# Design review: a minibinder for a putative MarR family regulator

The target was a putative MarR family transcriptional regulator from Micrococcales, possibly a single domain of the full protein.

Target sequence: MTPTSPTAADGLLTSARRLHRDLTITLEAEIGLQVDQWRALRRLDRDSGVTMSELGTQLGIPAATTTRLVDFLVDRGLSHRRATGDDRRRVTVLLTDEGADMLERADGIVAGRLAAPAPTG

The site lay on the target's helices. It combined a largely nonpolar surface with a group of arginines and a few acidic residues. The starting design was a 67-residue minibinder that presented two helices to this site.

Starting binder sequence: MSEEKAERVVRRFSAIIAKFERATREFQEVMAAGPGDEEARRALRKFGKRAGDFMDDLLDAQEDAEQ

Predicted structure:
């Protein structure tokens, strides 16, 4: 019997699920973000932004879920919407300065979680 | 899951981990050299971005494997 690949795959998936849960708890506790919100911020910038459709595709989530996610970010002052040209249905989402700062903090929390047992901030 | 899928999962996760291990070594080398404040801050931001990439890739790989 050579169960190494299936056992190893199951172990990796179990570890990934635990990391996902731990990251969710840590981000929410320390900066009030859910993992999906953090992942959305990672797709944004302050200059060109992305359309709602592009963001949803990149995150692999439905349009309605994308809208709710962006609503949260905008409500928190981390993102804003911009209508471009004559096509009001082609809305782009951009990072605010506060959003960029928050993203840097979140990435730092992730890094601390992965590199050391007790992150020093 | 099938052996073929398991092999793909292991290969994908291994690549993601190896990439992050390289980023970690690069960060450690910069910090071991005793950098000035600005250089240290840049190294920390870069490592933070790589850690974010790692978790992002890992979550994608997990999600794909569960579909």
């Amino acid at each position: 019997m050579t169960p190494t690949s299936p056992t190893a795959a199951d172990g990796l998936l179990t570890s990934a699920r635990r990391l996902h849960r731990d990251l969710t708890i840590t981000l929410e506790a320390e900066i009030g973000l859910q993992v999906d919100q953090w992942r959305a911020l990672r797709r944004l910038d302050r200059d060109s932004g992305v359309t709602m459709s592009e963001l949803g595709t990149q995150l692999g989530i439905p349009a309605a879920t994308t809208t709710r996610l962006v609503d949260f970010l905008v409500d928190r002052g981390l993102s804003h919407r911009r209508a471009t040209g004559d096509d009001r249905r082609r809305v782009t989402v951009l990072l605010t300065d506060e959003g960029a700062d928050m993203l840097e903090r979140a990435d730092g929390i992730v890094a601390g979680r992965l590199a050391a047992p007790a992150p020093t901030g | 899951m099938s052996e073929e899928k398991a092999e793909r999962v292991v290969r994908r996760f291994s690549a993601i981990i190896a990439k992050f291990e390289r980023a970690t070594r690069e960060f450690q080398e910069v910090m071991a050299a005793g950098p000035g404040d600005e250089e240290a801050r840049r190294a920390l931001r870069k490592f933070g971005k790589r850690a974010g990439d790692f978790m992002d890739d890992l979550l994608d790989a997990q999600e794909d494997a569960e579909q």

All structures and changes in binding described here came from computational modelling, and none was measured. Each mutant carried one mutation in the binder and was compared with the parent sequence, meaning the best design up to that point.

1. Glu63Tyr, late in helix 2, lowered predicted affinity. The glutamate had only grazed target Arg39, and the tyrosine found no lasting partner. Elsewhere, binder Asp56 lost its backbone hydrogen bond to Arg39, and binder Leu59 lost contact with the same arginine. The ring may have unsettled these neighbouring interactions while adding nothing of its own. The mutation was dropped.

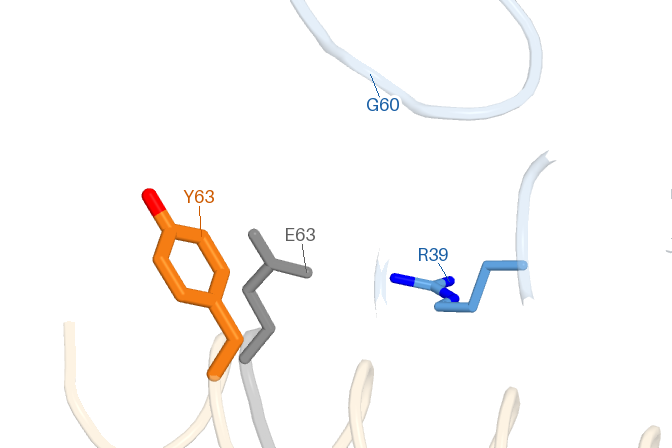
Glu63Tyr is shown near target Arg39 and Gly60, with the old side chain in gray, the new one in orange and target residues in blue. Here and below, any dashes link polar atoms that lie close in one sampled model; a bond that most other predictions lack is treated as absent in the text.

2. Leu59Tyr, also in helix 2, made a poorer predicted binder and was set aside. Like the leucine, the tyrosine lay against target His20 and Arg39, but its surroundings shifted. Binder Met55 exchanged target Val110 for His20, and binder Gln62 reached target Leu13. Binder Leu58 left target Ala16, and the backbone hydrogen bond from binder Asp56 to Arg39 disappeared. A bulky, rigid ring probably fitted here only at its neighbours' expense.

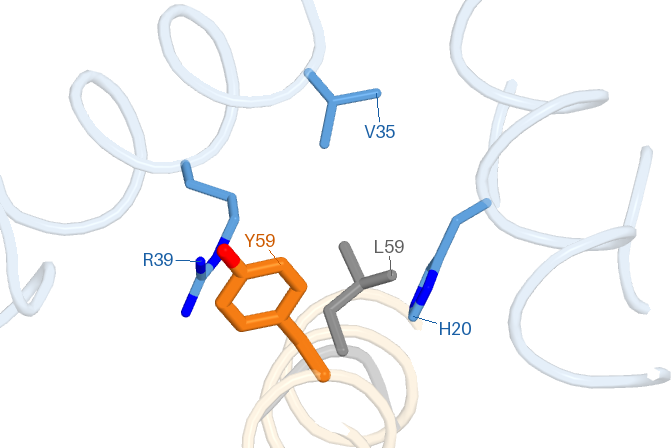
Leu59Tyr is shown with target His20, Val35 and Arg39.

3. Phe20Tyr, in helix 1, outperformed the starting design in silico. Both rings rested against target Leu114, so the mutation preserved an aromatic contact with a nonpolar side chain while adding a hydroxyl. No new hydrogen bond to the target appeared, and the contacts did not explain the gain. This mutant became the parent sequence.

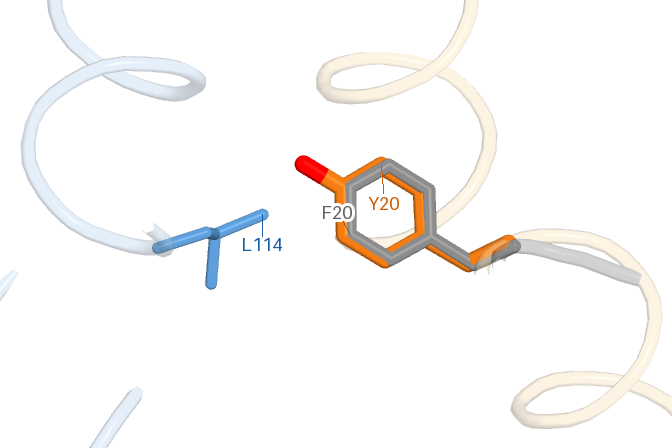
Phe20Tyr is shown beside target Leu114.

4. Glu63Arg left predicted affinity about the same. In this parent sequence, the helix 2 glutamate had no persistent contact with the target. The arginine formed a hydrogen bond to the backbone of target Leu59 but brought positive charge close to target Arg39, and the two effects may have cancelled. The result also suggested that losing the negative charge was not enough to explain Glu63Tyr. Glu63 was retained.

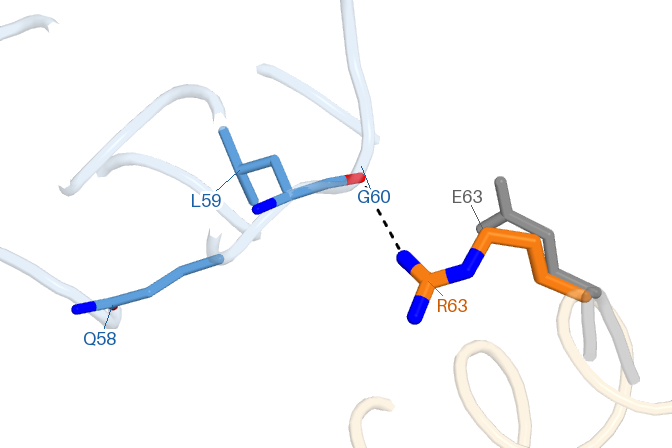
Glu63Arg is shown near target Gln58, Leu59 and Gly60.

5. Met55Thr, in helix 2, scored level with the parent sequence. The methionine had reached across a hydrophobic pocket formed by target Leu19, Leu23, Trp38, Val110 and Leu114. The shorter, more polar threonine kept only Trp38 and Val110. Giving up so much nonpolar contact would normally carry a cost, and the contacts did not reveal why it was tolerated. Met55 stayed in place.

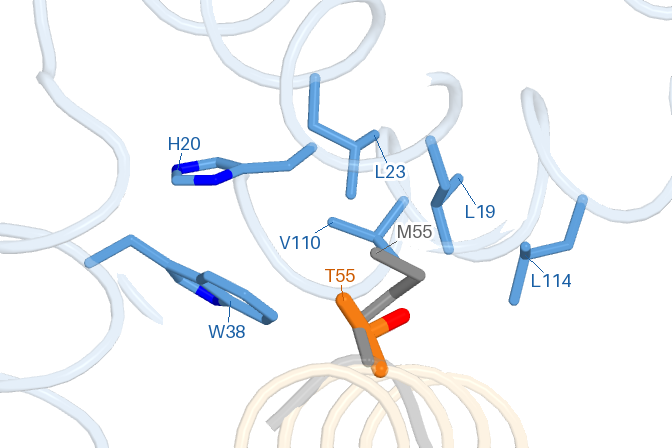
Met55Thr is shown among target Leu19, His20, Leu23, Trp38, Val110 and Leu114.

6. Met55Leu was expected to reduce affinity and was not kept. The leucine touched the same pocket residues as the methionine, and binder Val10 even gained a contact with target Thr4. The contacts therefore did not account for the loss. Leucine's branched end might have fitted less comfortably than a flexible methionine or a small threonine, but that remained conjecture.

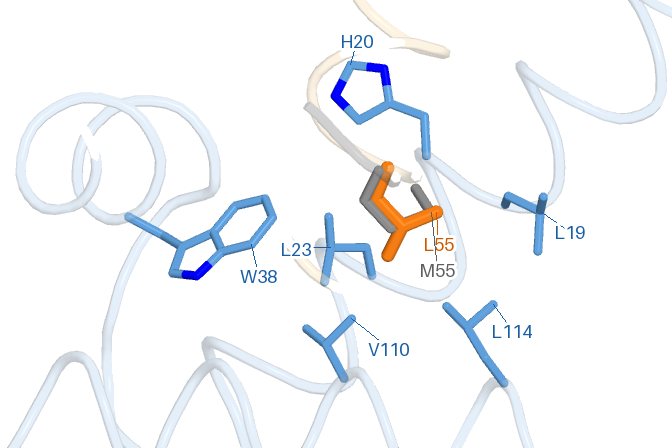
Met55Leu is shown with target Leu19, His20, Leu23, Trp38, Val110 and Leu114.

7. Lys49Asp, in helix 2, scored below the parent sequence. The lysine had sat near the like charge of target Arg42, and the aspartate turned that repulsion into a salt bridge. However, it also lay close to the negative charge of target Asp107, and binder Asp56 lost its own bridge to Arg42. The mutation seemed to have moved a salt bridge instead of adding one, while creating a new repulsion. Lys49 was retained.

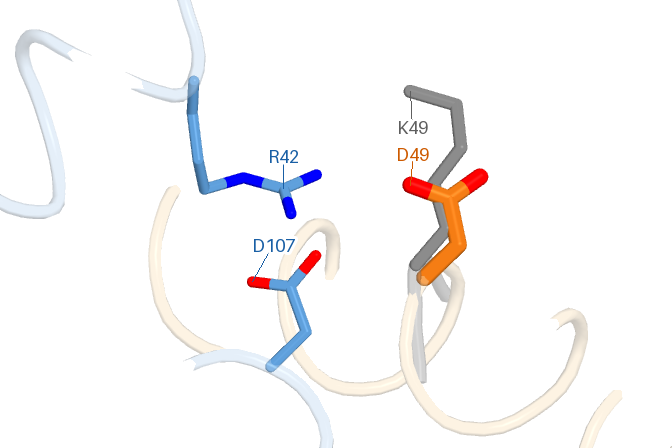
Lys49Asp is shown with target Arg42 and Asp107.

8. With Phe54Gln, in helix 2, predicted affinity was lower. The phenylalanine had leaned against target Leu114, whereas the glutamine made no consistent contact with the target. The salt bridge between binder Asp56 and target Arg42 was also lost. A polar amide was probably a weak substitute for an aromatic ring beside an exposed leucine, and the mutation was discarded.

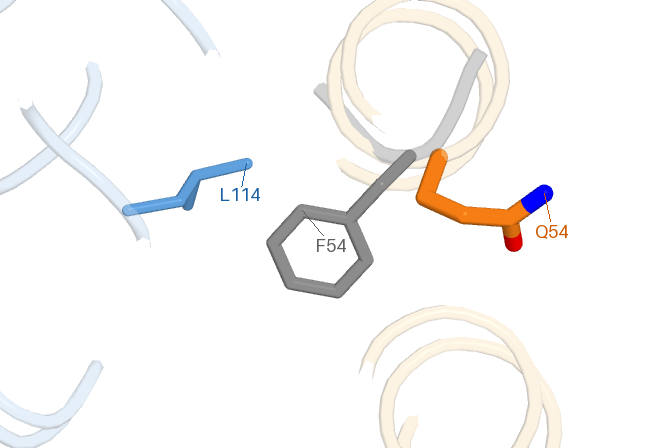
Phe54Gln is shown beside target Leu114.

9. Val10Glu, in helix 1, underperformed in silico. Both side chains touched target Ala8 and Ala9, so no lost contact explained the result. Those alanines offered a carboxylate no charged or polar side chain to pair with. The likely cost was partly shielding a charge from water against a nonpolar surface. The valine was kept.

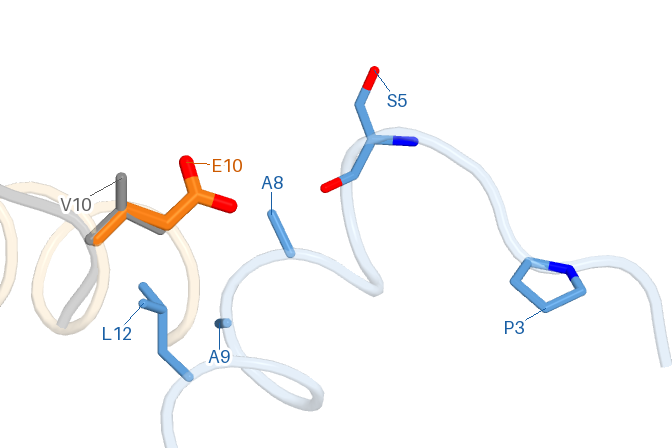
Val10Glu is shown with target Pro3, Ser5, Ala8, Ala9 and Leu12.

10. Leu59Ile was a comparable predicted binder to the parent sequence. The isoleucine preserved the leucine's contacts with target His20 and Arg39. Nearby, binder Leu58 gained contact with target Leu19, and binder Gln62 formed a hydrogen bond to His20, without any clear net benefit. This helix 2 position appeared to accept a differently branched aliphatic side chain of the same size. The parent sequence was unchanged.

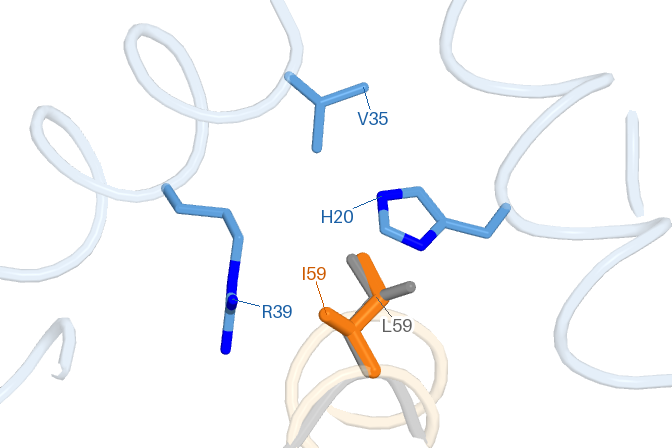
Leu59Ile is shown with target His20, Val35 and Arg39.

11. Leu59Met also had little effect on predicted affinity. The longer methionine kept target His20 and Arg39 and extended to target Val35. Together with the isoleucine and tyrosine mutants, this suggested that the position accommodated medium-sized nonpolar chains more readily than an aromatic ring. The extra reach brought no evident advantage, so binder Leu59 remained.

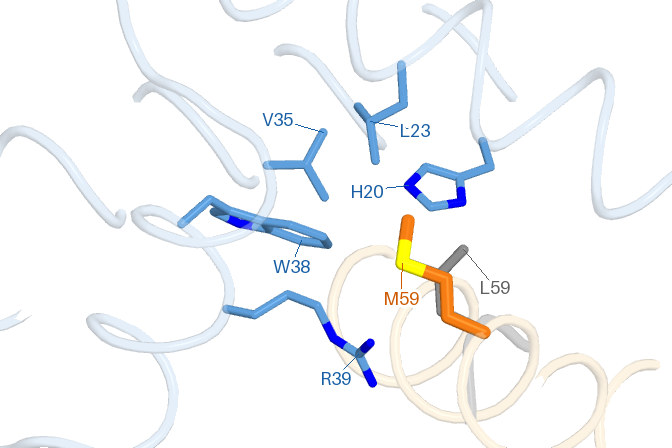
Leu59Met is shown among target His20, Leu23, Val35, Trp38 and Arg39.

12. Ala51Met, in helix 2, scored far below the parent sequence. The alanine's methyl group had nestled against target Val110 and Ala111. The methionine kept Ala111 but exchanged Val110 for Leu114, while binder Tyr20 lost its contact with that leucine. The helices probably approached too closely here for a long side chain, which then crowded the tyrosine away from its partner. The mutation was rejected.

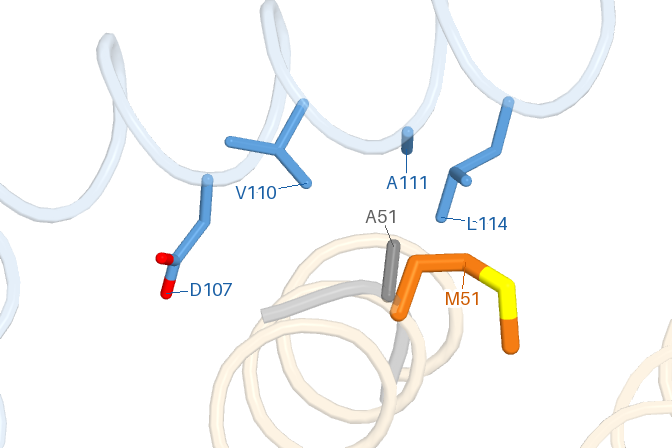
Ala51Met is shown with target Asp107, Val110, Ala111 and Leu114.

13. Gln62Leu, late in helix 2, was expected to enhance affinity. Glutamine and leucine both lay against target Ala16 and Arg17, so the partners stayed the same while the chemistry changed. Leucine plausibly made a better match for the alanine's methyl group and the hydrocarbon stem of the arginine, with no amide to remove from water. The mutation joined Phe20Tyr in the new parent sequence.

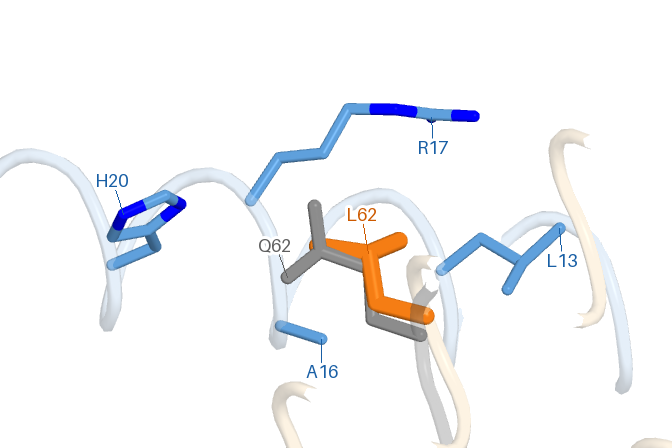
Gln62Leu is shown with target Leu13, Ala16, Arg17 and His20.

14. Arg45Lys, in helix 2, made no appreciable difference to predicted affinity. The arginine had both touched target Glu104 and formed a salt bridge with it. The lysine kept the contact and the positive charge but lost the bridge. That particular pairing therefore seemed to contribute little, as is common for salt bridges exposed to water. Arg45 was retained.

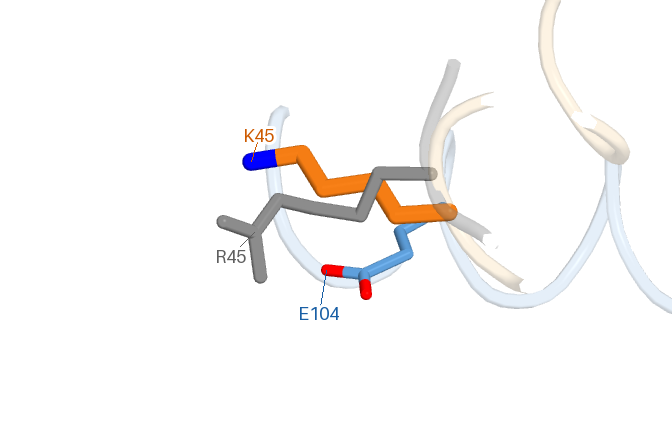
Arg45Lys is shown beside target Glu104.

15. Arg11Lys, in helix 1, performed on a par with the parent sequence in silico. Neither side chain made sustained contact with the target. An exchange of basic residues away from the binding surface had little obvious means of affecting the interface, and it was not carried forward.

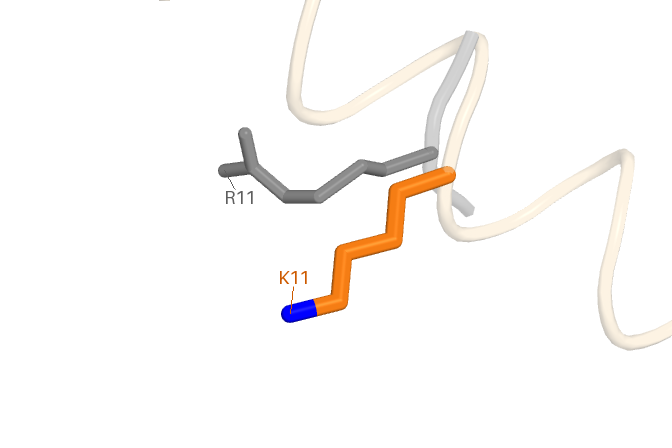
Arg11Lys is shown, with no target residue near enough to be drawn.

16. For Leu44Lys, in helix 2, predicted affinity was essentially unchanged. Neither the leucine nor the lysine engaged the target, which probably explained why the switch from nonpolar to charged was tolerated. This contrasted with Val10Glu, where the new charge had faced the target directly. Leu44 was left in place.

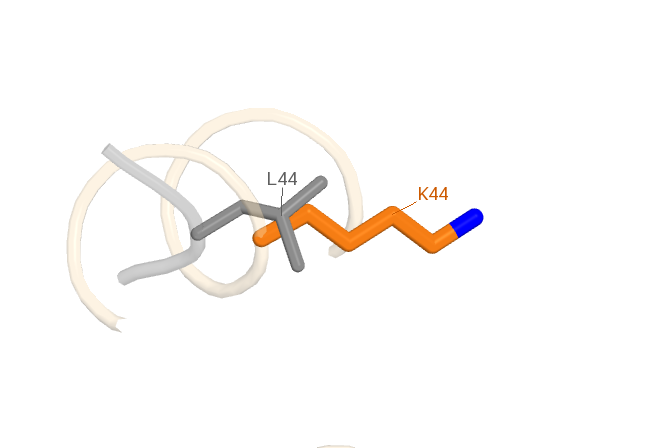
Leu44Lys is shown, with no target residue within drawing range.

17. Met55Phe gave a poorer predicted binder and was not adopted. The phenylalanine kept target Leu23 and Trp38 and picked up His20 and Val35, but lost Leu19, Val110 and Leu114. The rigid ring apparently settled toward one side of the pocket. Since threonine had lost contacts without penalty and leucine had kept them at a cost, shape seemed to matter more here than the extent of contact.

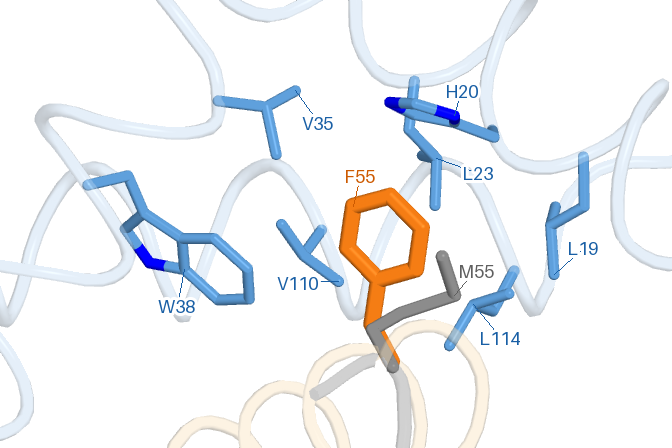
Met55Phe is shown among target Leu19, His20, Leu23, Val35, Trp38, Val110 and Leu114.

The best design overall carried Phe20Tyr and Gln62Leu. Its predicted affinity was higher than that of the starting design, and its interface was modelled with confidence. It preserved the starting contacts and also showed a salt bridge between binder Glu63 and target Arg39.

Final binder sequence: MSEEKAERVVRRFSAIIAKYERATREFQEVMAAGPGDEEARRALRKFGKRAGDFMDDLLDALEDAEQ

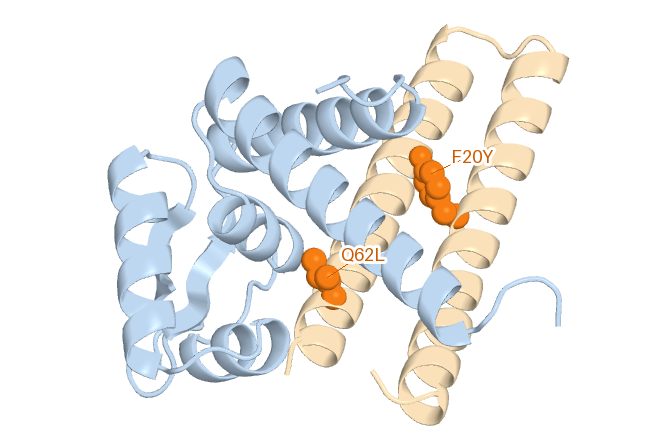
The final complex is shown with the target in pale blue, the binder in pale orange and the mutated side chains, Tyr20 and Leu62, as orange spheres.

For this target, the predictions favored a closely fitted nonpolar face. On helix 1, binder Val9, Val10 and Phe13 covered the stretch from target Ala8 to Ala16, although only Val10 was varied. Around target Leu114, the preferred binder residues were aromatic, with tyrosine at position 20 and phenylalanine at 54. Position 51 appeared to need a small side chain against target Val110 and Ala111. Methionine or threonine suited the pocket facing position 55, and leucine, isoleucine or methionine suited position 59. Leucine was favored over glutamine at position 62, against target Ala16 and Arg17.

Alongside that face, acidic binder residues matched the target's arginines. Asp56 bridged Arg39, Arg42 and Arg43, with support from Asp53 at Arg42 and Asp60 at Arg39, while Glu66 paired with Arg17. These acids were never mutated, but several mutants with lower predicted affinity had lost an Asp56 interaction, so it seemed worth preserving. Binder positions 11, 44 and 45 tolerated lysine.

Above all, the predictions argued against a long side chain at binder position 51. They also disfavored tyrosine at 59 or 63, leucine or phenylalanine at 55, a polar replacement for Phe54, and negative charge at 10 or 49.